Editing a minibinder against a DUF2249 protein

The starting design is a 70-residue minibinder that lays two helices against a DUF2249 domain-containing protein from Thermoprotei.

Target sequence: MTKYRLRVKSAKDLEDKLLVLRGGLKKDDRLEVILSNFYDLPKIPRILIKLGFSLIRAHELPNGDVVMEIVFRFPPRKV

Starting design: EEEEEEEEEEEFLEALREMEEMLQEWRETVEEMVKNRLSSPKEAAKFLAELNKEMPLARADFFELMEELQ

Folding the sequences together gives this model.
Amino acid sequence: MTKYRLRVKSAKDLEDKLLVLRGGLKKDDRLEVILSNFYDLPKIPRILIKLGFSLIRAHELPNGDVVMEIVFRFPPRKV
Amino acid sequence: EEEEEEEEEEEFLEALREMEEMLQEWRETVEEMVKNRLSSPKEAAKFLAELNKEMPLARADFFELMEELQ
Repeated sequence: MTKYRLRVKSAKDLEDKLLVLRGGLKKDDRLEVILSNFYDLPKIPRILIKLGFSLIRAHELPNGDVVMEIVFRFPPRKV
Repeated sequence: EEEEEEEEEEEFLEALREMEEMLQEWRETVEEMVKNRLSSPKEAAKFLAELNKEMPLARADFFELMEELQ
């Protein structure tokens, strides 16, 4: 089940929002992300991987936005 | 100790495979979007070159993440 839906304007905006939301997520929680900046697409994998997310699927909408379904796979371990 | 390493290796290999599949799907998705959006071959090549530069860095970040999770 998709737990959150995000609209982000850039790779930086995505990273900032995922950092905040990550604290409330459990392993395998799914999110839907709508990215409005086509030129940031090359940056997305590093952001997802660094924060412990994986990508399930992605599509381009007719208006040019990119919709991504991502999943939280690697929660940080406790120290 | 070798039994614990074998279980960690299986989990690592599964995570690695998932990461490789994700990167491959992302590459294919972005390449299709570039073909649909950028009519200039030189502009498309510059965009995809950035993608090709970022993909190995993402893979390196994956290994760093796995090391942190140990």

All structures and outcomes described here come from model predictions, and none from experiment.

The binder's first helix lies where a target helix meets neighboring strands. There binder W26 nestles among target L41, I44, P45, L55, A58 and M68 and hydrogen bonds to the backbone of L41. The second helix runs past target F38, P42 and R46 to the loop bearing F74. Each design below edits the template, meaning the best binder so far.

1. What is the likely effect of F62Q+L69F? Likely a loss in binding, so the template stays. Binder position 62 only grazes target I49 with either side chain. Binder L69 rests against target F74, P76 and R77 and hydrogen bonds to R77 through its backbone, whereas phenylalanine merely brushes R77. The looser hold on this loop may be the cost, though the edits are not separated.

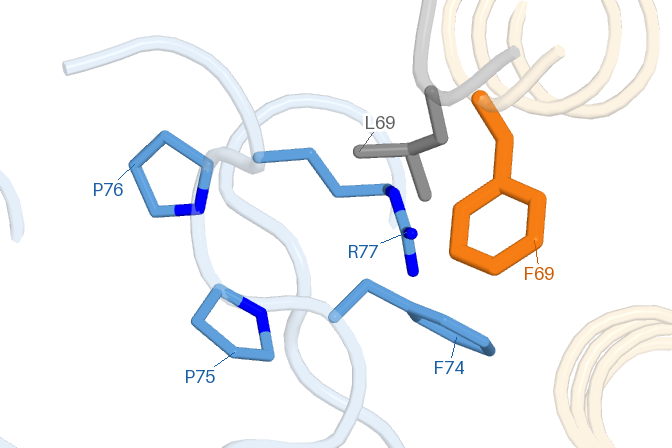
L69F beside target F74, P75, P76 and R77, with the old side chain in gray, the new one in orange and target residues in blue. Throughout, dashed lines are the polar contacts of just the one model drawn; a bond that most other predictions lack is treated as absent in the text.

2. Does M19D+L57Q strengthen or weaken the modelled complex? It is predicted to weaken it. Binder Q57 adds a hydrogen bond to target R46, and D19, like the methionine, hardly reaches target I49. Binder F62 gains packing, while A15 and L23 lose target F74 and P45, respectively. A charge near a nonpolar surface could be unfavorable enough to outweigh the new bond.

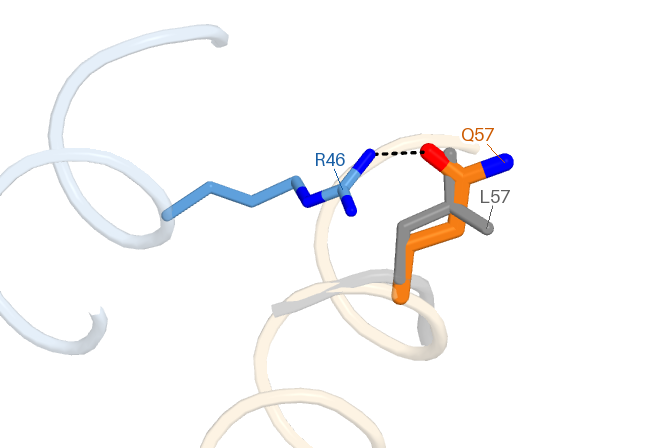
L57Q beside target R46.

3. Where does F47L+A58I stand relative to the template? Behind it in predicted binding. Leucine at binder 47 keeps target F38, Y39 and P42 but gives up L41, while isoleucine at 58 adds target I49. Among other shifts, binder W26 loses its hydrogen bond to the target backbone. The branched isoleucine may be too bulky to let the helices settle as before.

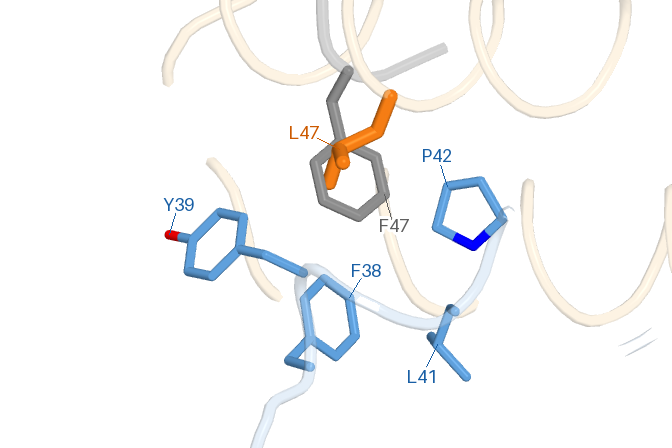
F47L with target F38, Y39, L41 and P42.

4. Does predicted binding get worse or better with M33A+R37Q? Far better, most likely, and this design becomes the template. Binder M33 spans target F38, H59, E60 and V66, whereas alanine touches only F38. Binder Q37 replaces the salt bridge to target E60 with a hydrogen bond and keeps the contacts with F38 and the G64 backbone. Binder M22 and E25 gain packing, which suggests that shorter side chains let the first helix sit more snugly. Neither edit can take the credit alone.

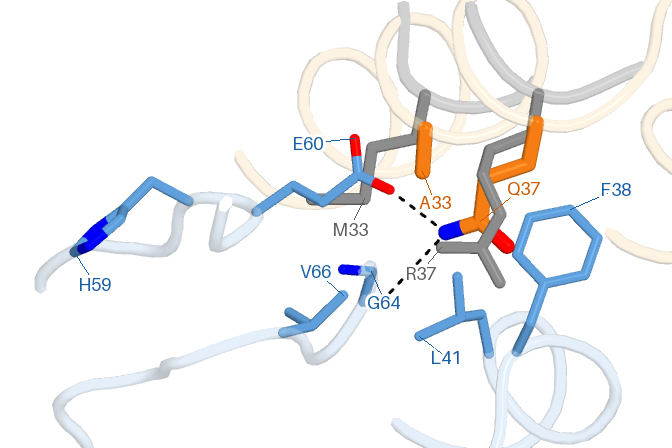
M33A+R37Q among target F38, L41, H59, E60, G64 and V66.

5. Would passing over M19N+L38Y mean missing a better binder? No, predicted binding declines sharply. In the template, binder M19 lies at the edge of target I49 and binder L38 leans on target F38. The edited binder cannot be placed reliably, so its contacts offer no explanation.

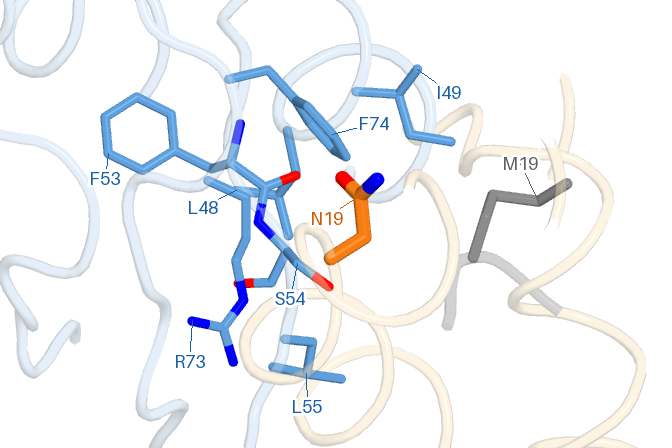
M19N overlaid on the template's pose, near target L48, I49, F53, L55 and F74.

6. Is F47L+D61E a gain, a loss or neutral for predicted binding? Neutral, and the edits are not carried forward. Binder L47 again lets go of target L41. Binder E61 lies against target R46, I49 and K50 without the aspartate's salt bridge, but binder E54 now pairs with R46, perhaps compensating. Since leucine at 47 is tolerated here, A58I becomes the likelier cause of the loss in design 3.

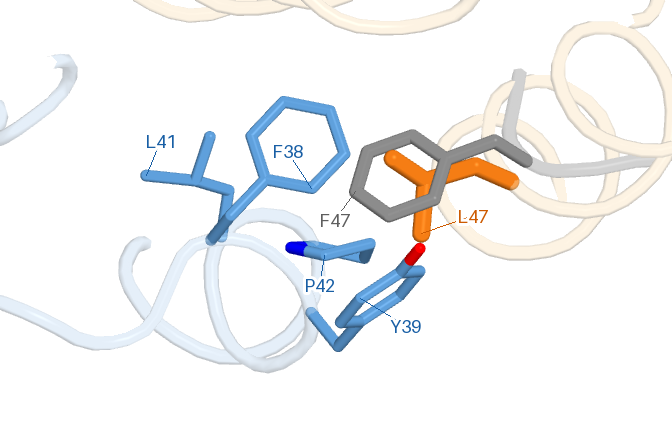
F47L beside target F38, Y39, L41 and P42.

7. What is V30Q+L51F likely to do? It likely brings a large loss in binding. Binder V30 and L51 cover target L41 and P42 in the template, close to the W26 site, and the new design has no dependable placement. A polar amide and a bulky ring could each disturb this closely packed, nonpolar patch.

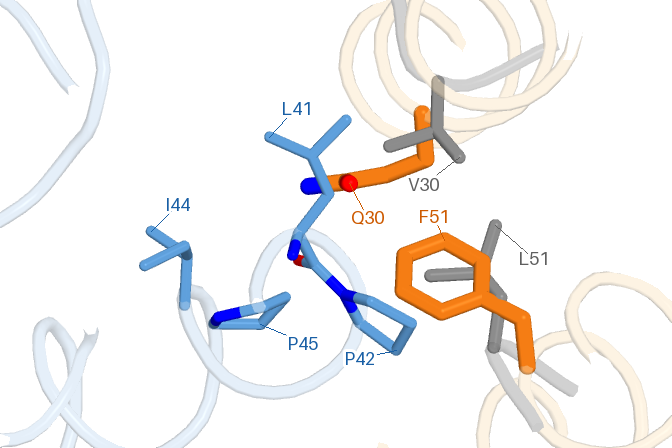
V30Q+L51F overlaid on the template's pose, with target L41, P42, I44 and P45.

8. Does L23P+L51F strengthen or weaken the modelled complex? It is expected to weaken it greatly. Binder L23 and L51 normally meet target P45 and P42, but no trustworthy arrangement emerges after the edits. Proline lacks the backbone hydrogen that a helix relies on and may distort the first helix. L51F is also suspect, as it appears in the previous loss too.

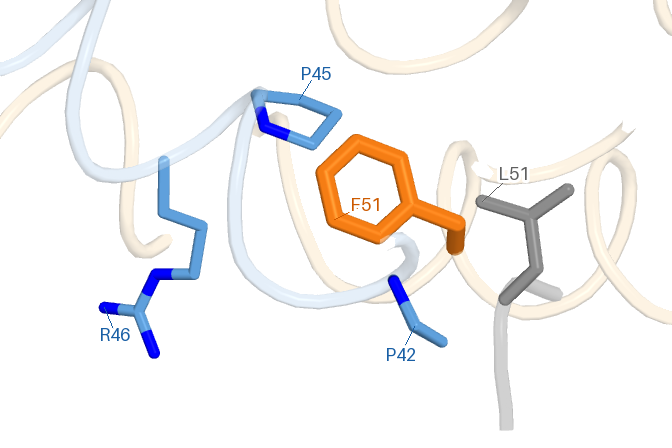
L51F overlaid on the template's pose, with target P42, P45 and R46.

9. Where does L23Q+L69F stand against the template? Far behind in predicted binding. Glutamine at binder 23 loses the leucine's contact with target P45 and finds no lasting replacement. This time binder F69 keeps target F74 and adds packing and a backbone hydrogen bond with R77. That points toward the loss of nonpolar cover at 23 as the more probable problem.

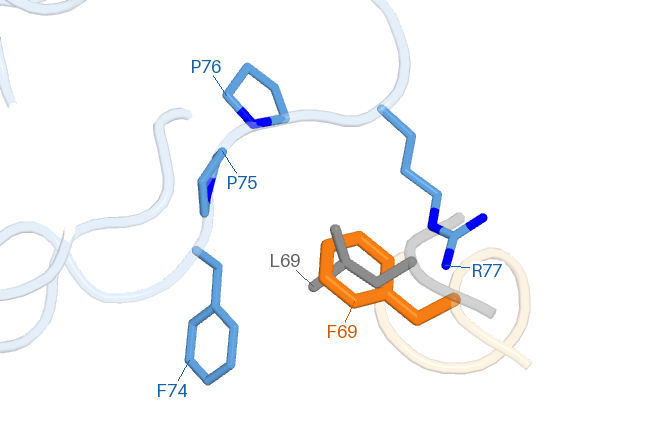
L69F with target F74, P75, P76 and R77.

10. Is binding expected to get worse or better with F47A+Q70V? Much worse, most likely, and the binder's position becomes uncertain. In the template, binder F47 spreads over target F38, Y39, L41 and P42, while Q70 has no consistent partner. Alanine is probably too small to stand in for the ring, although Q70V cannot be cleared.

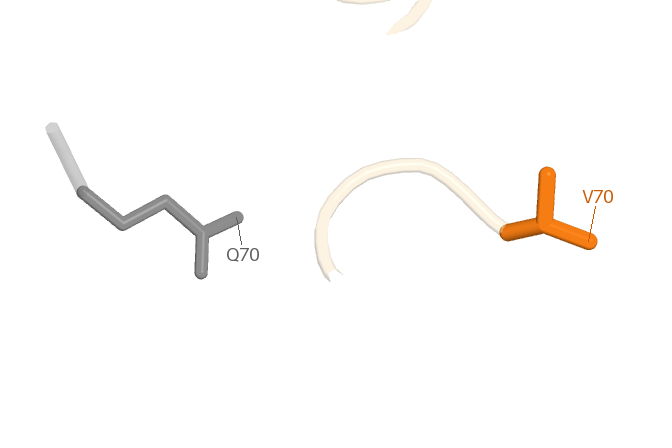
Q70V overlaid on the template's pose, with no target residue near enough to draw.

11. Would skipping T29L+E54Q mean missing a better binder? No, it is predicted to bind about the same, so the template stays. Leucine at binder 29 extends from target A58 to H59 and V66, and Q54 touches target P42 as the glutamate does. Meanwhile binder E25 loses target R57 and W26 loses target L55, so the gains and losses may cancel.

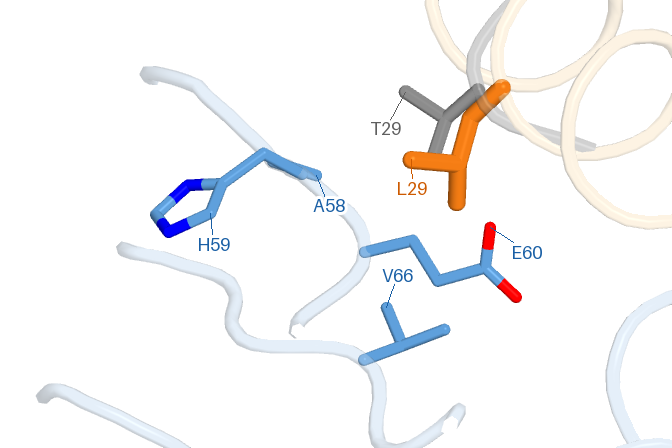
T29L beside target A58, H59, E60 and V66.

12. Does E25L+A58E count as a gain, a loss or neutral? A large predicted loss, with no reliable placement. In the template, binder E25 lies along target L55 and R57, and binder A58 tucks against target P45 and R46. Glutamate might seem a natural partner for that arginine, but a long, charged side chain may not fit where the alanine sits. E25L could also contribute.

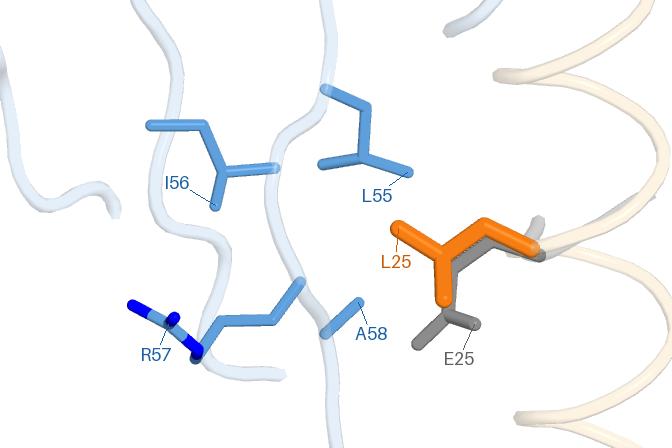
E25L with target L55, I56, R57 and A58.

13. What is the likely effect of L51D+L69E? Likely a severe loss in binding. These binder leucines cover target P42 and F74 in the template, and with acids in their place the model finds no convincing complex. Carboxylates are costly to pull out of water, and neither a proline nor a phenylalanine ring offers a countercharge, which plausibly explains the result.

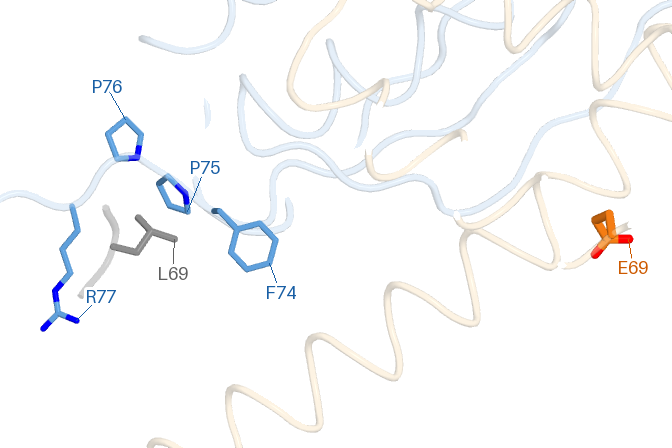
L69E overlaid on the template's pose, with target F74, P75, P76 and R77.

14. Does E25A+A58E strengthen or weaken the modelled complex? It weakens it greatly in the prediction, again leaving the placement unresolved. Binder E25, which meets target L55 and R57, has now been replaced by both a large and a small nonpolar residue with the same result. The shared A58E beside target P45 and R46 is the simplest explanation and agrees with design 3, but losing E25 may matter as well.

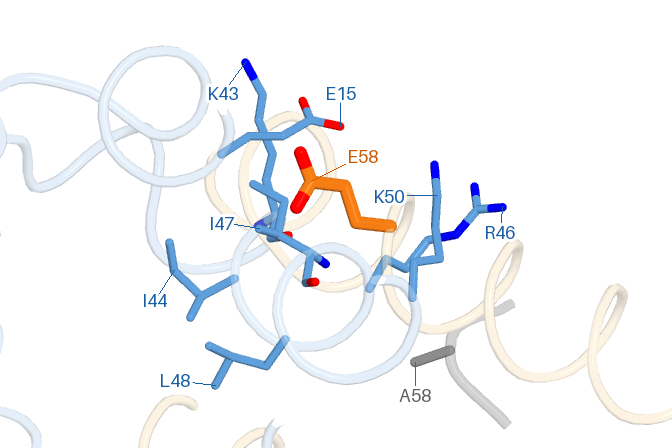
A58E overlaid on the template's pose, with target residues including K43, I44, R46, I47 and K50.

15. Where does T29V+E54Q stand relative to the template? Level with it in predicted binding, so it is not adopted. Valine at binder 29 keeps target A58 and adds V66, Q54 stays on target P42, and binder M22 slips off target L48. As in design 11, a nonpolar residue at 29 seems to suit the strand surface without an evident benefit.

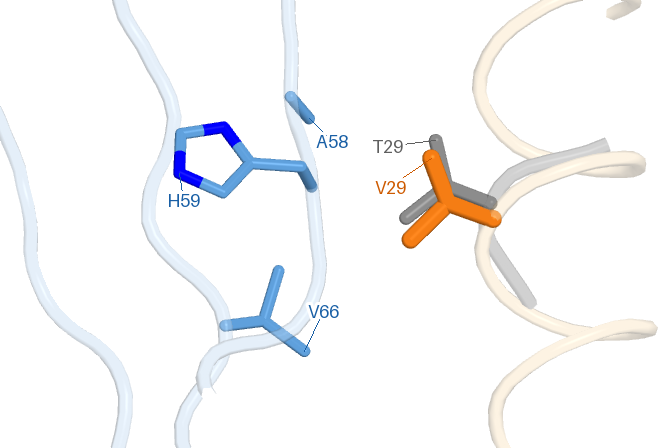
T29V beside target A58, H59 and V66.

16. Does predicted binding get worse or better with M19Y+E54K? Far worse, most likely. Binder Y19 now presses on target I49 and K54 still meets target P42, but the binder shifts. Its E25 leaves target L55 and R57, and its D61 leaves target K50. The tyrosine may act as a wedge, or the lysine may be repelled by target R46 in a way that neutral glutamine is not.

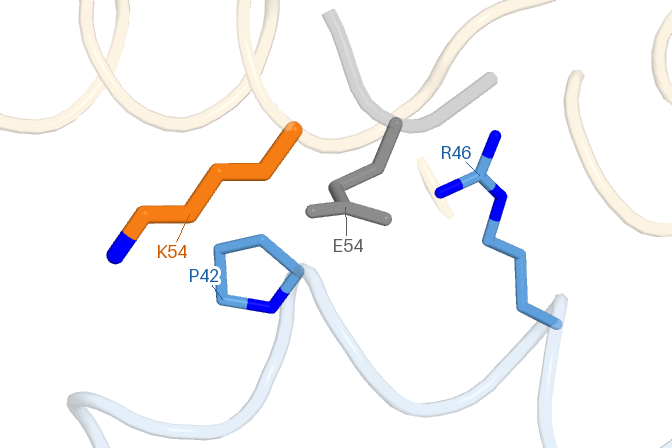
E54K beside target P42 and R46.

17. Would leaving out M22G+T29V mean missing a better binder? Yes, it is predicted to bind better, and it becomes the template. Binder M22 contacts target P45, L48, I49, S54 and L55, whereas glycine only skims L55. Binder V29 again adds target V66, E18 gains a hydrogen bond to target S54, and F62 reaches target F74. Glycine usually destabilizes a helix, but removing bulk here may let other residues fit better. Design 15 hints that M22G matters more than T29V, though neither is tested alone.

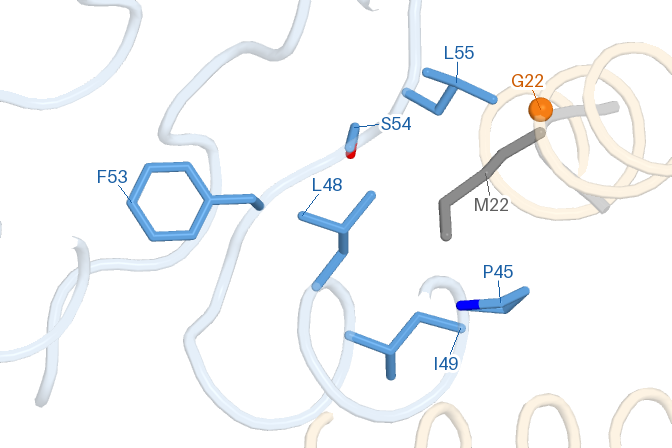
M22G among target P45, L48, I49, F53, S54 and L55.

18. Is V30P+L69I a gain, a loss or neutral? A large loss in predicted binding. Binder V30 and L69 rest on target L41 and F74 in the template, and the edited design has no credible position on the target. A proline within the first helix, one turn from binder W26, seems more disruptive than exchanging leucine for its isomer, though either could contribute.

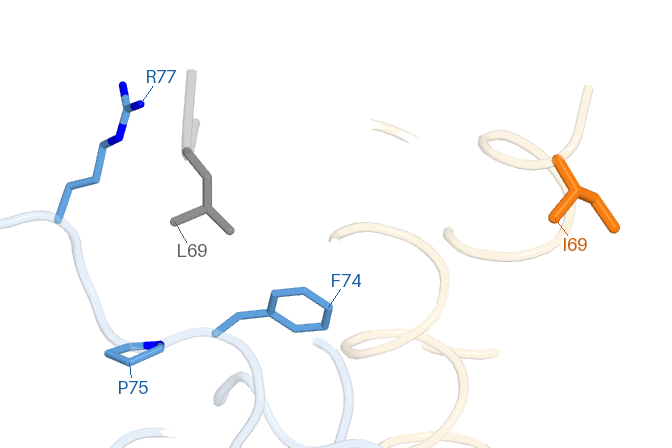
L69I overlaid on the template's pose, with target F74, P75 and R77.

19. What is F47V+L57D likely to do? Likely nothing much to binding, so the template stays. Valine at binder 47 keeps target Y39 but loses F38 and P42, while aspartate at 57 adds a salt bridge to target R46. The charge pair may offset the lost packing, or the full ring at 47 may be dispensable.

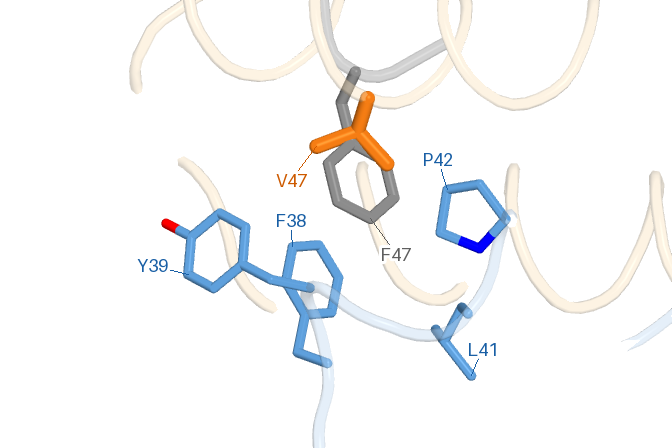
F47V beside target F38, Y39, L41 and P42.

The best design overall is design 17, which carries M22G+T29V+M33A+R37Q. It is predicted to bind far better than the start, and its interface is modelled with confidence.

Final design: EEEEEEEEEEEFLEALREMEEGLQEWREVVEEAVKNQLSSPKEAAKFLAELNKEMPLARADFFELMEELQ

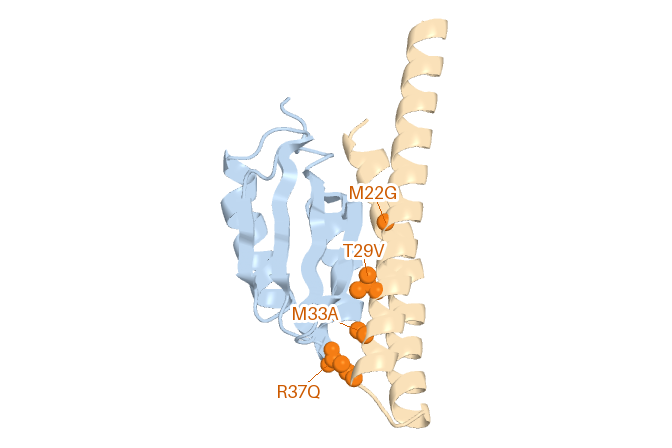
The whole final complex, with the target in pale blue, the binder in pale orange and the side chains that differ from the start as orange spheres.

What does this target want from a binder? The predictions favor a nonpolar center over target L41, P42 and P45, supplied by binder L23, W26, V30 and L51. W26 is never edited, so its importance is inferred from its contacts. Binder 47 appears to need a nonpolar side chain larger than alanine near target Y39, while binder F62, L65, M66 and L69 cover target F74.

Along the first helix, the predictions favor less bulk: glycine at binder 22 together with valine at 29, and alanine at 33 together with a glutamine at 37 that hydrogen bonds to target E60 and G64. Beside target R46, they favor a small residue at binder 58 with an acid nearby, such as binder D61.

They disfavor proline inside the first helix, polar replacements in the nonpolar center, phenylalanine at binder 51, larger residues at 58 and lysine at 54. Every design that alters binder M19 or L69 also falls behind. Because the edits come in pairs, each of these single-position lessons remains an inference.